# Reading a nanobody interface on an N-acetyltransferase domain

The starting design is a 114-residue nanobody (VHH) set against an N-acetyltransferase domain-containing protein from Mycobacteriales.

Target: MITILDGTDFRHRDFRELLRLAGDFDDDALDRVIATELPGMSVLGHRTDGTLTGAAAFEPDSGSLEYIAVASAAQGRGTGTALVRAVREQLPGRDVSARTDDDAVDFYRRLGFTVTAAPEDPRWPGRRRYHCVLPGTARL

Starting binder: DVQLQESGGGLVQAGGSLRLSCAASGSITSMHSVGWWRQAPGKEREFVARIRLMGNEALADSVKGRFTISIDSAENTLALQMNRLKPEDTAVYYCFAISKSAYWGQGTQVTVSS

Co-folded model of the target and the binder:
């Protein structure tokens, strides 16, 4: 079941652990990400039998998927695909985009995103980056 | 451990400009995100602007169109260009950086007189 999460949900341990998976944050860094980044985003949660098993955070104005994480116990059960579908339903007819690196790019390929090499950003020289797009017309 | 040091604060008339700078002891470009918060007297801390490692920039609605955030990777500094300043922008401005841990500067005072 997919639901919209809010600030009450962001205080729960299960959400914090999912966000930790997305960025390898300690508790202080998690608090700062929640306070500085999530207020500008829409956040969706996936629950199985009342347990939060995945989350996705995206910017509604741009269609940019900023965070997605699936609990280890729920991997391989279509949770990531369900979250991406729900994000796309919030963005009717629009592309869902993400930016990633060598470590996560295969996750987006398996979810059906078209992956292309991103231009080098002068602010981050020597970093390989990828632009991932799920077209608004793509079948999931 | 990363140490952050802000500079560029001061007193400025409404409509004026200031440029804040944040020097870091560690590589800014290796962070998940870097940015600026502010806290006015008697108010909660308020997000101002950030840059994420992947190049996504975000600014608070209250400063969009007036403030610009940037990184100078050669100088290893983060900057906040503040234009068309208003008295409501009066606050202590803090540089922050997030990686596995969160780091904060000591803050620099910005005072905008009417």

Numbering runs sequentially along each chain and follows no antibody scheme. All structures and effects on binding here come from prediction, and none has been measured.

The binder's CDR3 and nearby framework lie against a helical stretch of the target, from D28 to E37, and the loop before it. CDR2 meets the target's acidic E37, E59 and E66, and joins CDR1 at the loop bearing target W124. Each step makes replacements in the baseline, the best design so far.

## L53H, I98V and S101I

In CDR2, L53 rests on target W124. In CDR3, I98 packs against target F25, A29, R32 and V33, and S101 hydrogen-bonds to target D26. After these replacements, does the binder bind more or less avidly?

Less avidly, the prediction suggests. No reliable pose emerges. Valine may underfill the hydrophobic patch, and isoleucine has no hydroxyl to offer target D26. The baseline stands.

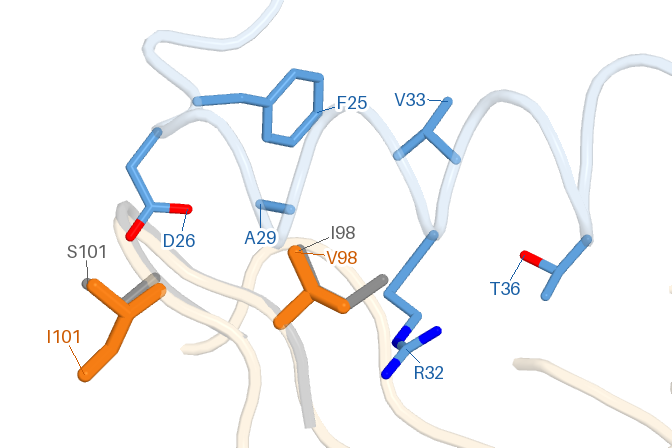
I98V and S101I near target F25, D26, A29 and R32, with old side chains gray, new ones orange and target residues blue. Throughout, dashed lines are the polar contacts of just the one model drawn; some don't hold up in repeat predictions, and the text doesn't count them.

## T29N, L53Y and S101L

T29, in CDR1, hydrogen-bonds through the backbone to target W124 and R127. L53 touches target W124, and S101 bonds to target D26. What happens to binding in this variant?

It likely goes down, and the binder's placement is uncertain. Losing the hydroxyl at 101 may again contribute, but position 53 also changes both times. The baseline stays.

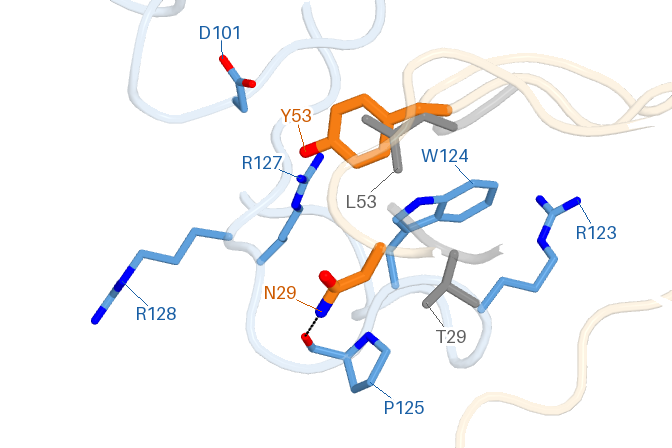
T29N and L53Y near target W124 and R127.

## R52K and S101T

R52, in CDR2, forms salt bridges with target E37 and E66, while S101 bonds to target D26. Does this variant gain or lose affinity?

It is predicted to gain a great deal. K52 keeps both bridges and adds a hydrogen bond to target Y67, and T101 preserves the bond to target D26. Slimmer lysine may fit the acidic cluster better, though neither replacement is tested alone. Both enter the baseline.

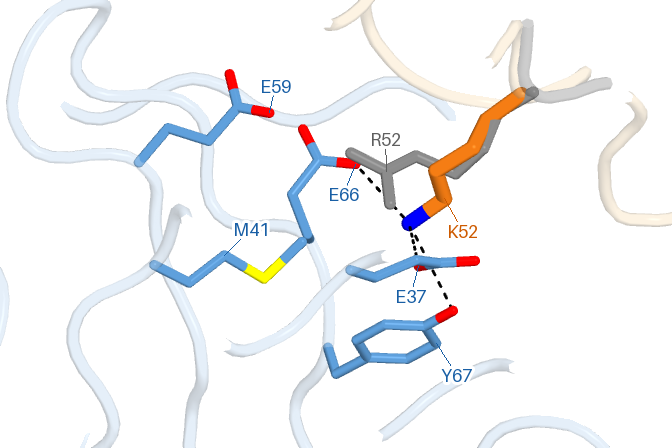
R52K among target E37, E66 and Y67.

## S99R, T101K and A102D

In CDR3, S99 grazes target F25 and A29, T101 bonds to target D26, and A102 lies against target D28 and R32. Imagine a binder differing from the baseline only by these replacements. How would its affinity compare?

Higher affinity is expected. The pose shifts, and binder L53 leaves target W124. Binder R99 packs on target R123, and K101 on target D26, so a hydroxyl at 101 appears dispensable. D102 forms a salt bridge with target R32, which may outweigh repulsion from target D28. All three carry forward.

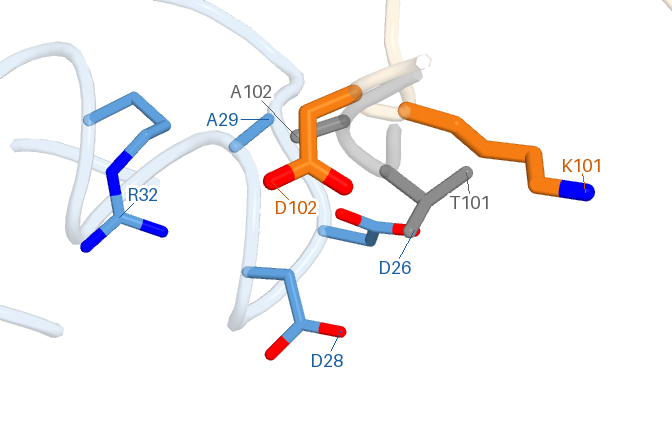
A102D and T101K beside target D26, D28 and R32.

## S30Y and R99Y

S30, in CDR1, only brushes target P122, and binder R99 leans on target R123. With tyrosine at both, is binding more or less avid?

Far less avid, it seems, with no dependable pose. Rigid rings may crowd this target loop. The baseline is unchanged.

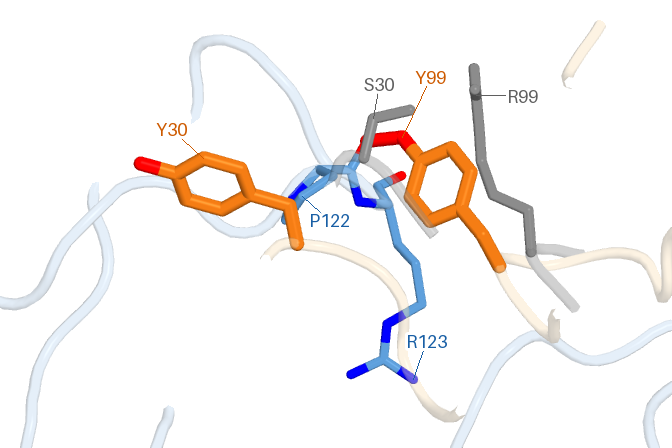
R99Y and S30Y near target P122 and R123.

## R50H and R99E

R50, in CDR2, packs on target T36 and hydrogen-bonds to its backbone. Binder R99 contacts target R123. What happens to binding?

It likely falls sharply. In a shifted pose, H50 hardly reaches target T36, and E99 makes no bridge with target R123. Histidine is probably too short to do arginine's job. Neither replacement is kept.

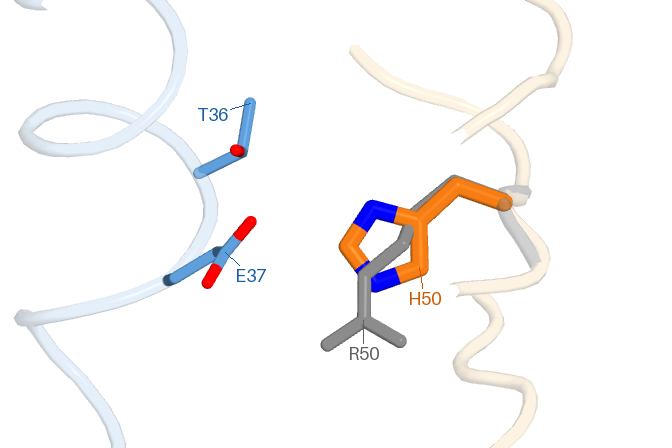
R50H near target T36 and E37, with the old binder overlaid on the new pose.

## S30R and I98V

S30 skims target P122, while I98 now packs on target F25 and R32. Is affinity gained or lost?

Much is lost in the prediction, which offers no trustworthy pose. Both variants with V98 fare poorly, hinting that this patch needs more than valine, though other replacements accompany it each time. The baseline holds.

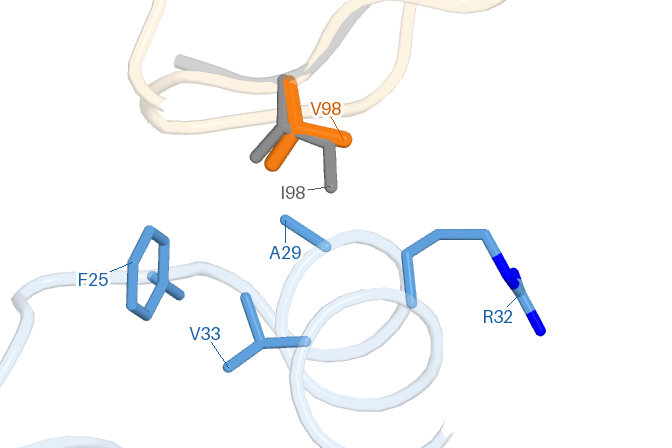
I98V near target F25 and R32, overlaid on the baseline pose.

## T29E, S33Y and R50S

In CDR1, T29 and S33 lightly touch target P122 and E37 respectively. R50 holds the backbone of target T36. How would a binder with just these replacements compare?

Its expected affinity is much lower, and its pose is unresolved. Serine probably cannot span the distance to target T36, and tyrosine may crowd target E37. Nothing carries forward.

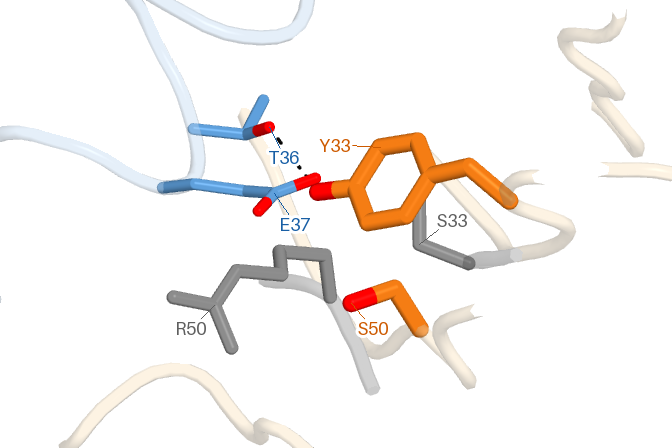
R50S and S33Y near target T36 and E37.

## H32R and R50D

H32, in CDR1, packs on target F25 and R123 and hydrogen-bonds to target E37 and Y67. R50 bonds to target T36. Does the altered binder bind more or less avidly?

Much less avidly, by prediction, and it finds no settled position. Arginine may not fit histidine's niche, while aspartate brings negative charge toward target E37. The baseline remains.

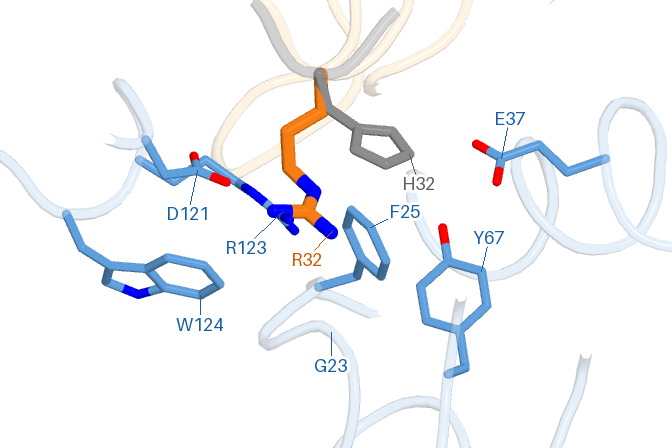
H32R among target F25, E37, Y67 and R123, overlaid on the baseline pose.

## S30M, K101V and D102K

S30 grazes target P122, K101 lies on target D26, and D102 pairs with target R32. What becomes of binding?

It likely drops steeply, with no credible pose. Lysine at 102 would turn attraction to target R32 into repulsion, and valine removes a positive charge beside target D26. The variant is set aside.

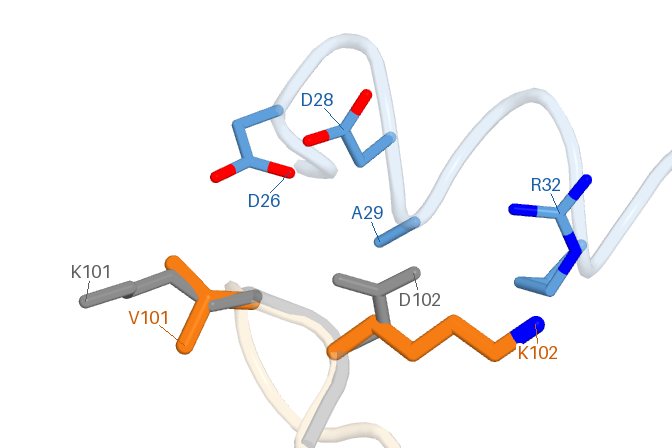
D102K and K101V near target D26, D28 and R32, overlaid on the baseline pose.

## S30V, H32K and M54W

S30 brushes target P122, and H32 links target F25, E37, Y67 and R123. M54, in CDR2, packs on target R99 and forms a backbone hydrogen bond with it. Does affinity rise or fall?

Predicted affinity falls a long way. The pose shifts: V30 skims target R127, K32 pairs with target D101 and D103, and W54 spreads across target R99, T100, Y130 and their neighbors. These contacts apparently do not make up for vacating histidine's niche. The baseline is retained.

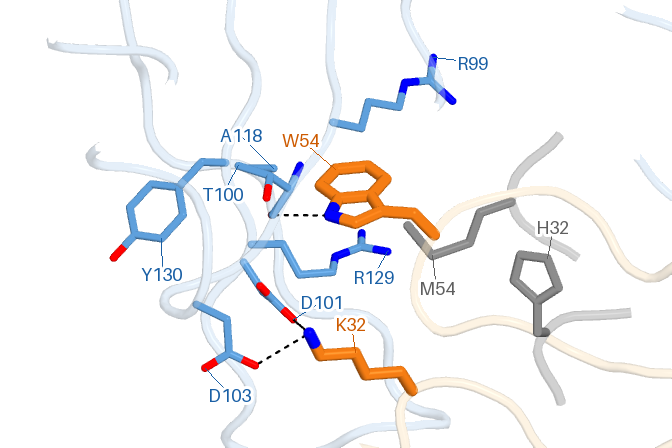
M54W and H32K with target R99, T100, D101, D103 and Y130.

## M31F, M54F and I98L

M31, in CDR1, has no lasting target contact. M54 rests on target R99, and I98 on target F25 and R32. Picture the baseline with only these replacements. How does affinity compare?

It is predicted to be much higher. F54 packs on target R99, P119, E120 and D121, L98 adds target A29, and F31 just grazes target P122. Binder K52 also gains a salt bridge with target E59. Closer hydrophobic fit is a plausible cause, though the credit cannot be divided. This becomes the baseline.

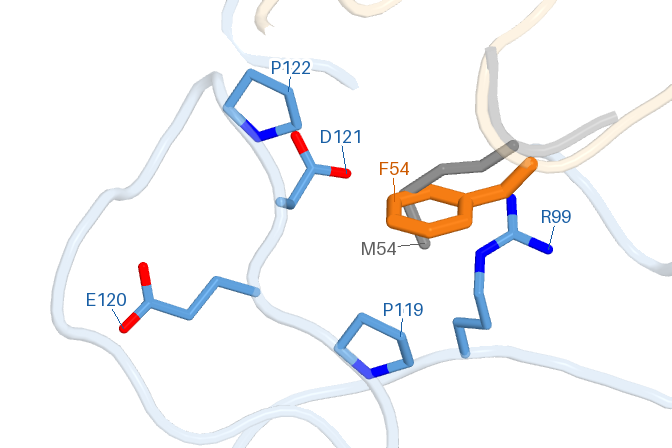
M54F against target R99, P119, E120 and D121.

## F31M and K100E

F31 skims target P122. K100, in CDR3, forms a salt bridge with target D24, a backbone-to-backbone bond with target D26 and a hydrogen bond to the backbone of target R123. Is the variant more or less avid?

Far less avid, it seems. M31 still skims target P122, but E100 loses all those bonds, and the shifted pose takes binder H32 off target F25, E37 and Y67. Charge reversal beside the target's aspartates is the likelier cause. The baseline stays.

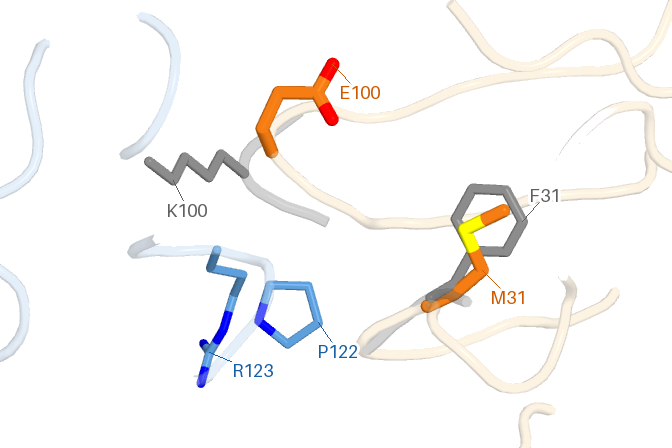
K100E and F31M near target P122 and R123, with the old binder overlaid on the new pose.

## F54R and L98Q

F54 covers target R99 and P119 through D121, while L98 sits on target F25, A29 and R32. What happens to binding?

It likely declines greatly, and no convincing pose appears. Both replacements put polar groups where nonpolar side chains pack, and arginine may also repel target R99. Neither is adopted.

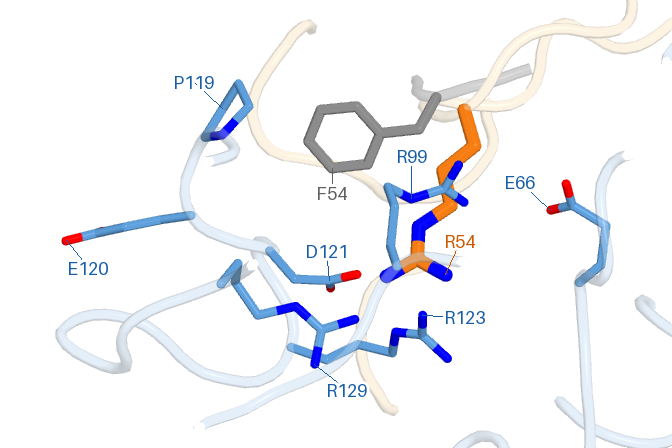
F54R near target R99, P119 and D121, overlaid on the baseline pose.

## H32W, F54H and K100E

H32 bonds to target E37 and Y67, F54 packs around target P119, and K100 pairs with target D24. Does this variant gain or lose affinity?

It loses heavily in the prediction and has no reliable placement. Tryptophan may be too bulky, histidine too polar, and glutamate again poorly matched to target D24. The baseline stands.

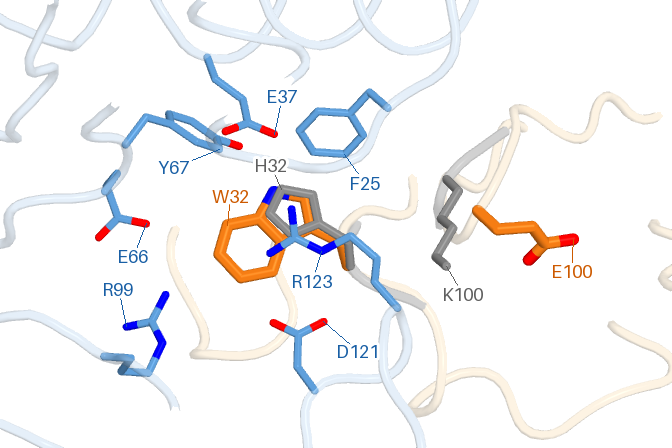
H32W and K100E near target F25, E37, Y67 and R123, overlaid on the baseline pose.

## N56D, L98F and D102N

N56, in CDR2, lightly touches target E59. L98 packs on target F25, A29 and R32, and D102 bridges to target R32. With only these replacements, how would affinity compare?

Much lower affinity is expected, in a different pose. F98 lies on target D24 and F25, while D56 and N102 merely brush target R123 and D26 respectively. An oversized ring and a lost salt bridge may dislodge CDR3 from the helix. All three are dropped.

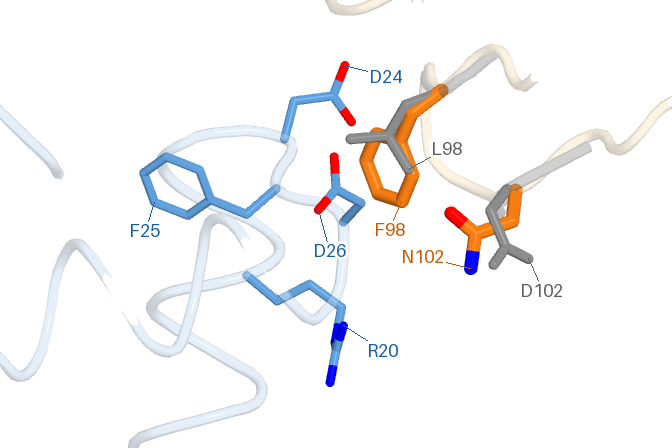
L98F and D102N near target D24, F25 and D26, with the old binder overlaid on the new pose.

## H32Y, F54N and D102Y

H32 bonds to target E37 and Y67, F54 covers target R99 and P119, and D102 pairs with target R32. After these replacements, is binding more or less avid?

Much less avid, the prediction suggests. As the pose shifts, Y32, N54 and Y102 hydrogen-bond to target E66, E59 and E37 respectively. These bonds seem a poor trade for the lost packing and salt bridge. The baseline holds.

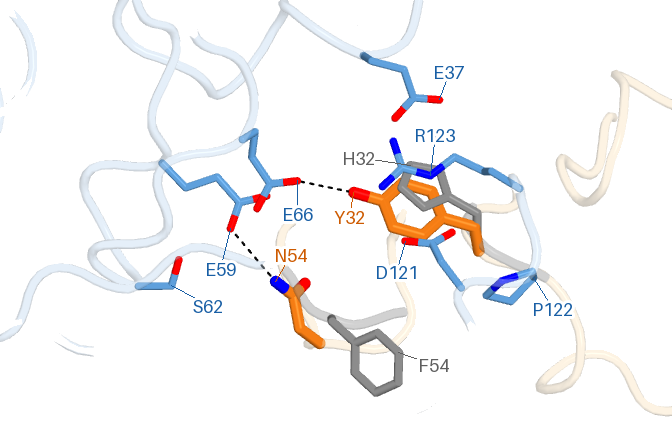
H32Y and F54N near target E59, E66, P122 and R123, with the old binder overlaid on the new pose.

## What the target wants

The best design carries M31F, R52K, M54F, I98L, S99R, S101K and A102D. Its interface is confidently modelled, and its predicted binding is far better than the starting design's.

Final binder: DVQLQESGGGLVQAGGSLRLSCAASGSITSFHSVGWWRQAPGKEREFVARIKLFGNEALADSVKGRFTISIDSAENTLALQMNRLKPEDTAVYYCFALRKKDYWGQGTQVTVSS

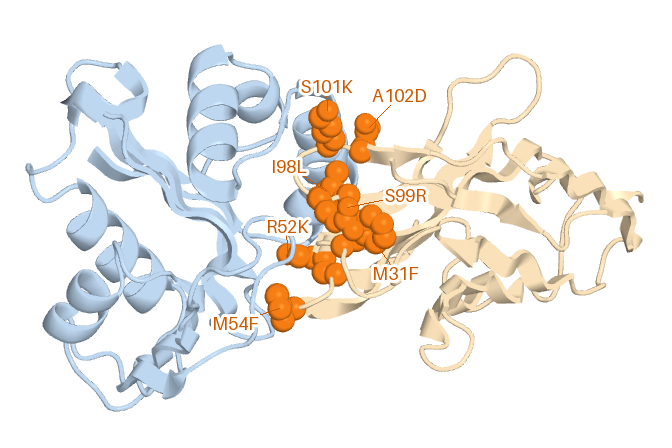
The final complex, with the target pale blue, the binder pale orange and side chains changed from the start as orange spheres.

Because replacements come in groups, preferences at single positions are inferences. The predictions favor matched charges: binder K52 among target E37, E59 and E66, K100 beside target D24, K101 by target D26, and D102 against target R32. They also favor compact H32 bonding to target E37 and Y67, and long R50 reaching the backbone of target T36.

For packing, they favor leucine at binder position 98, on target F25, A29 and R32, and phenylalanine at 54, between target R99 and the P119 loop. The binder's framework residues W37, F47 and W104, never varied, rest on the target helix.

The predictions argue against reversing the charge at binder position 100 or 102, shortening R50, replacing H32, or putting a smaller, polar or aromatic side chain at 98. New contacts appear to be worth little when they pull the binder away from these anchors.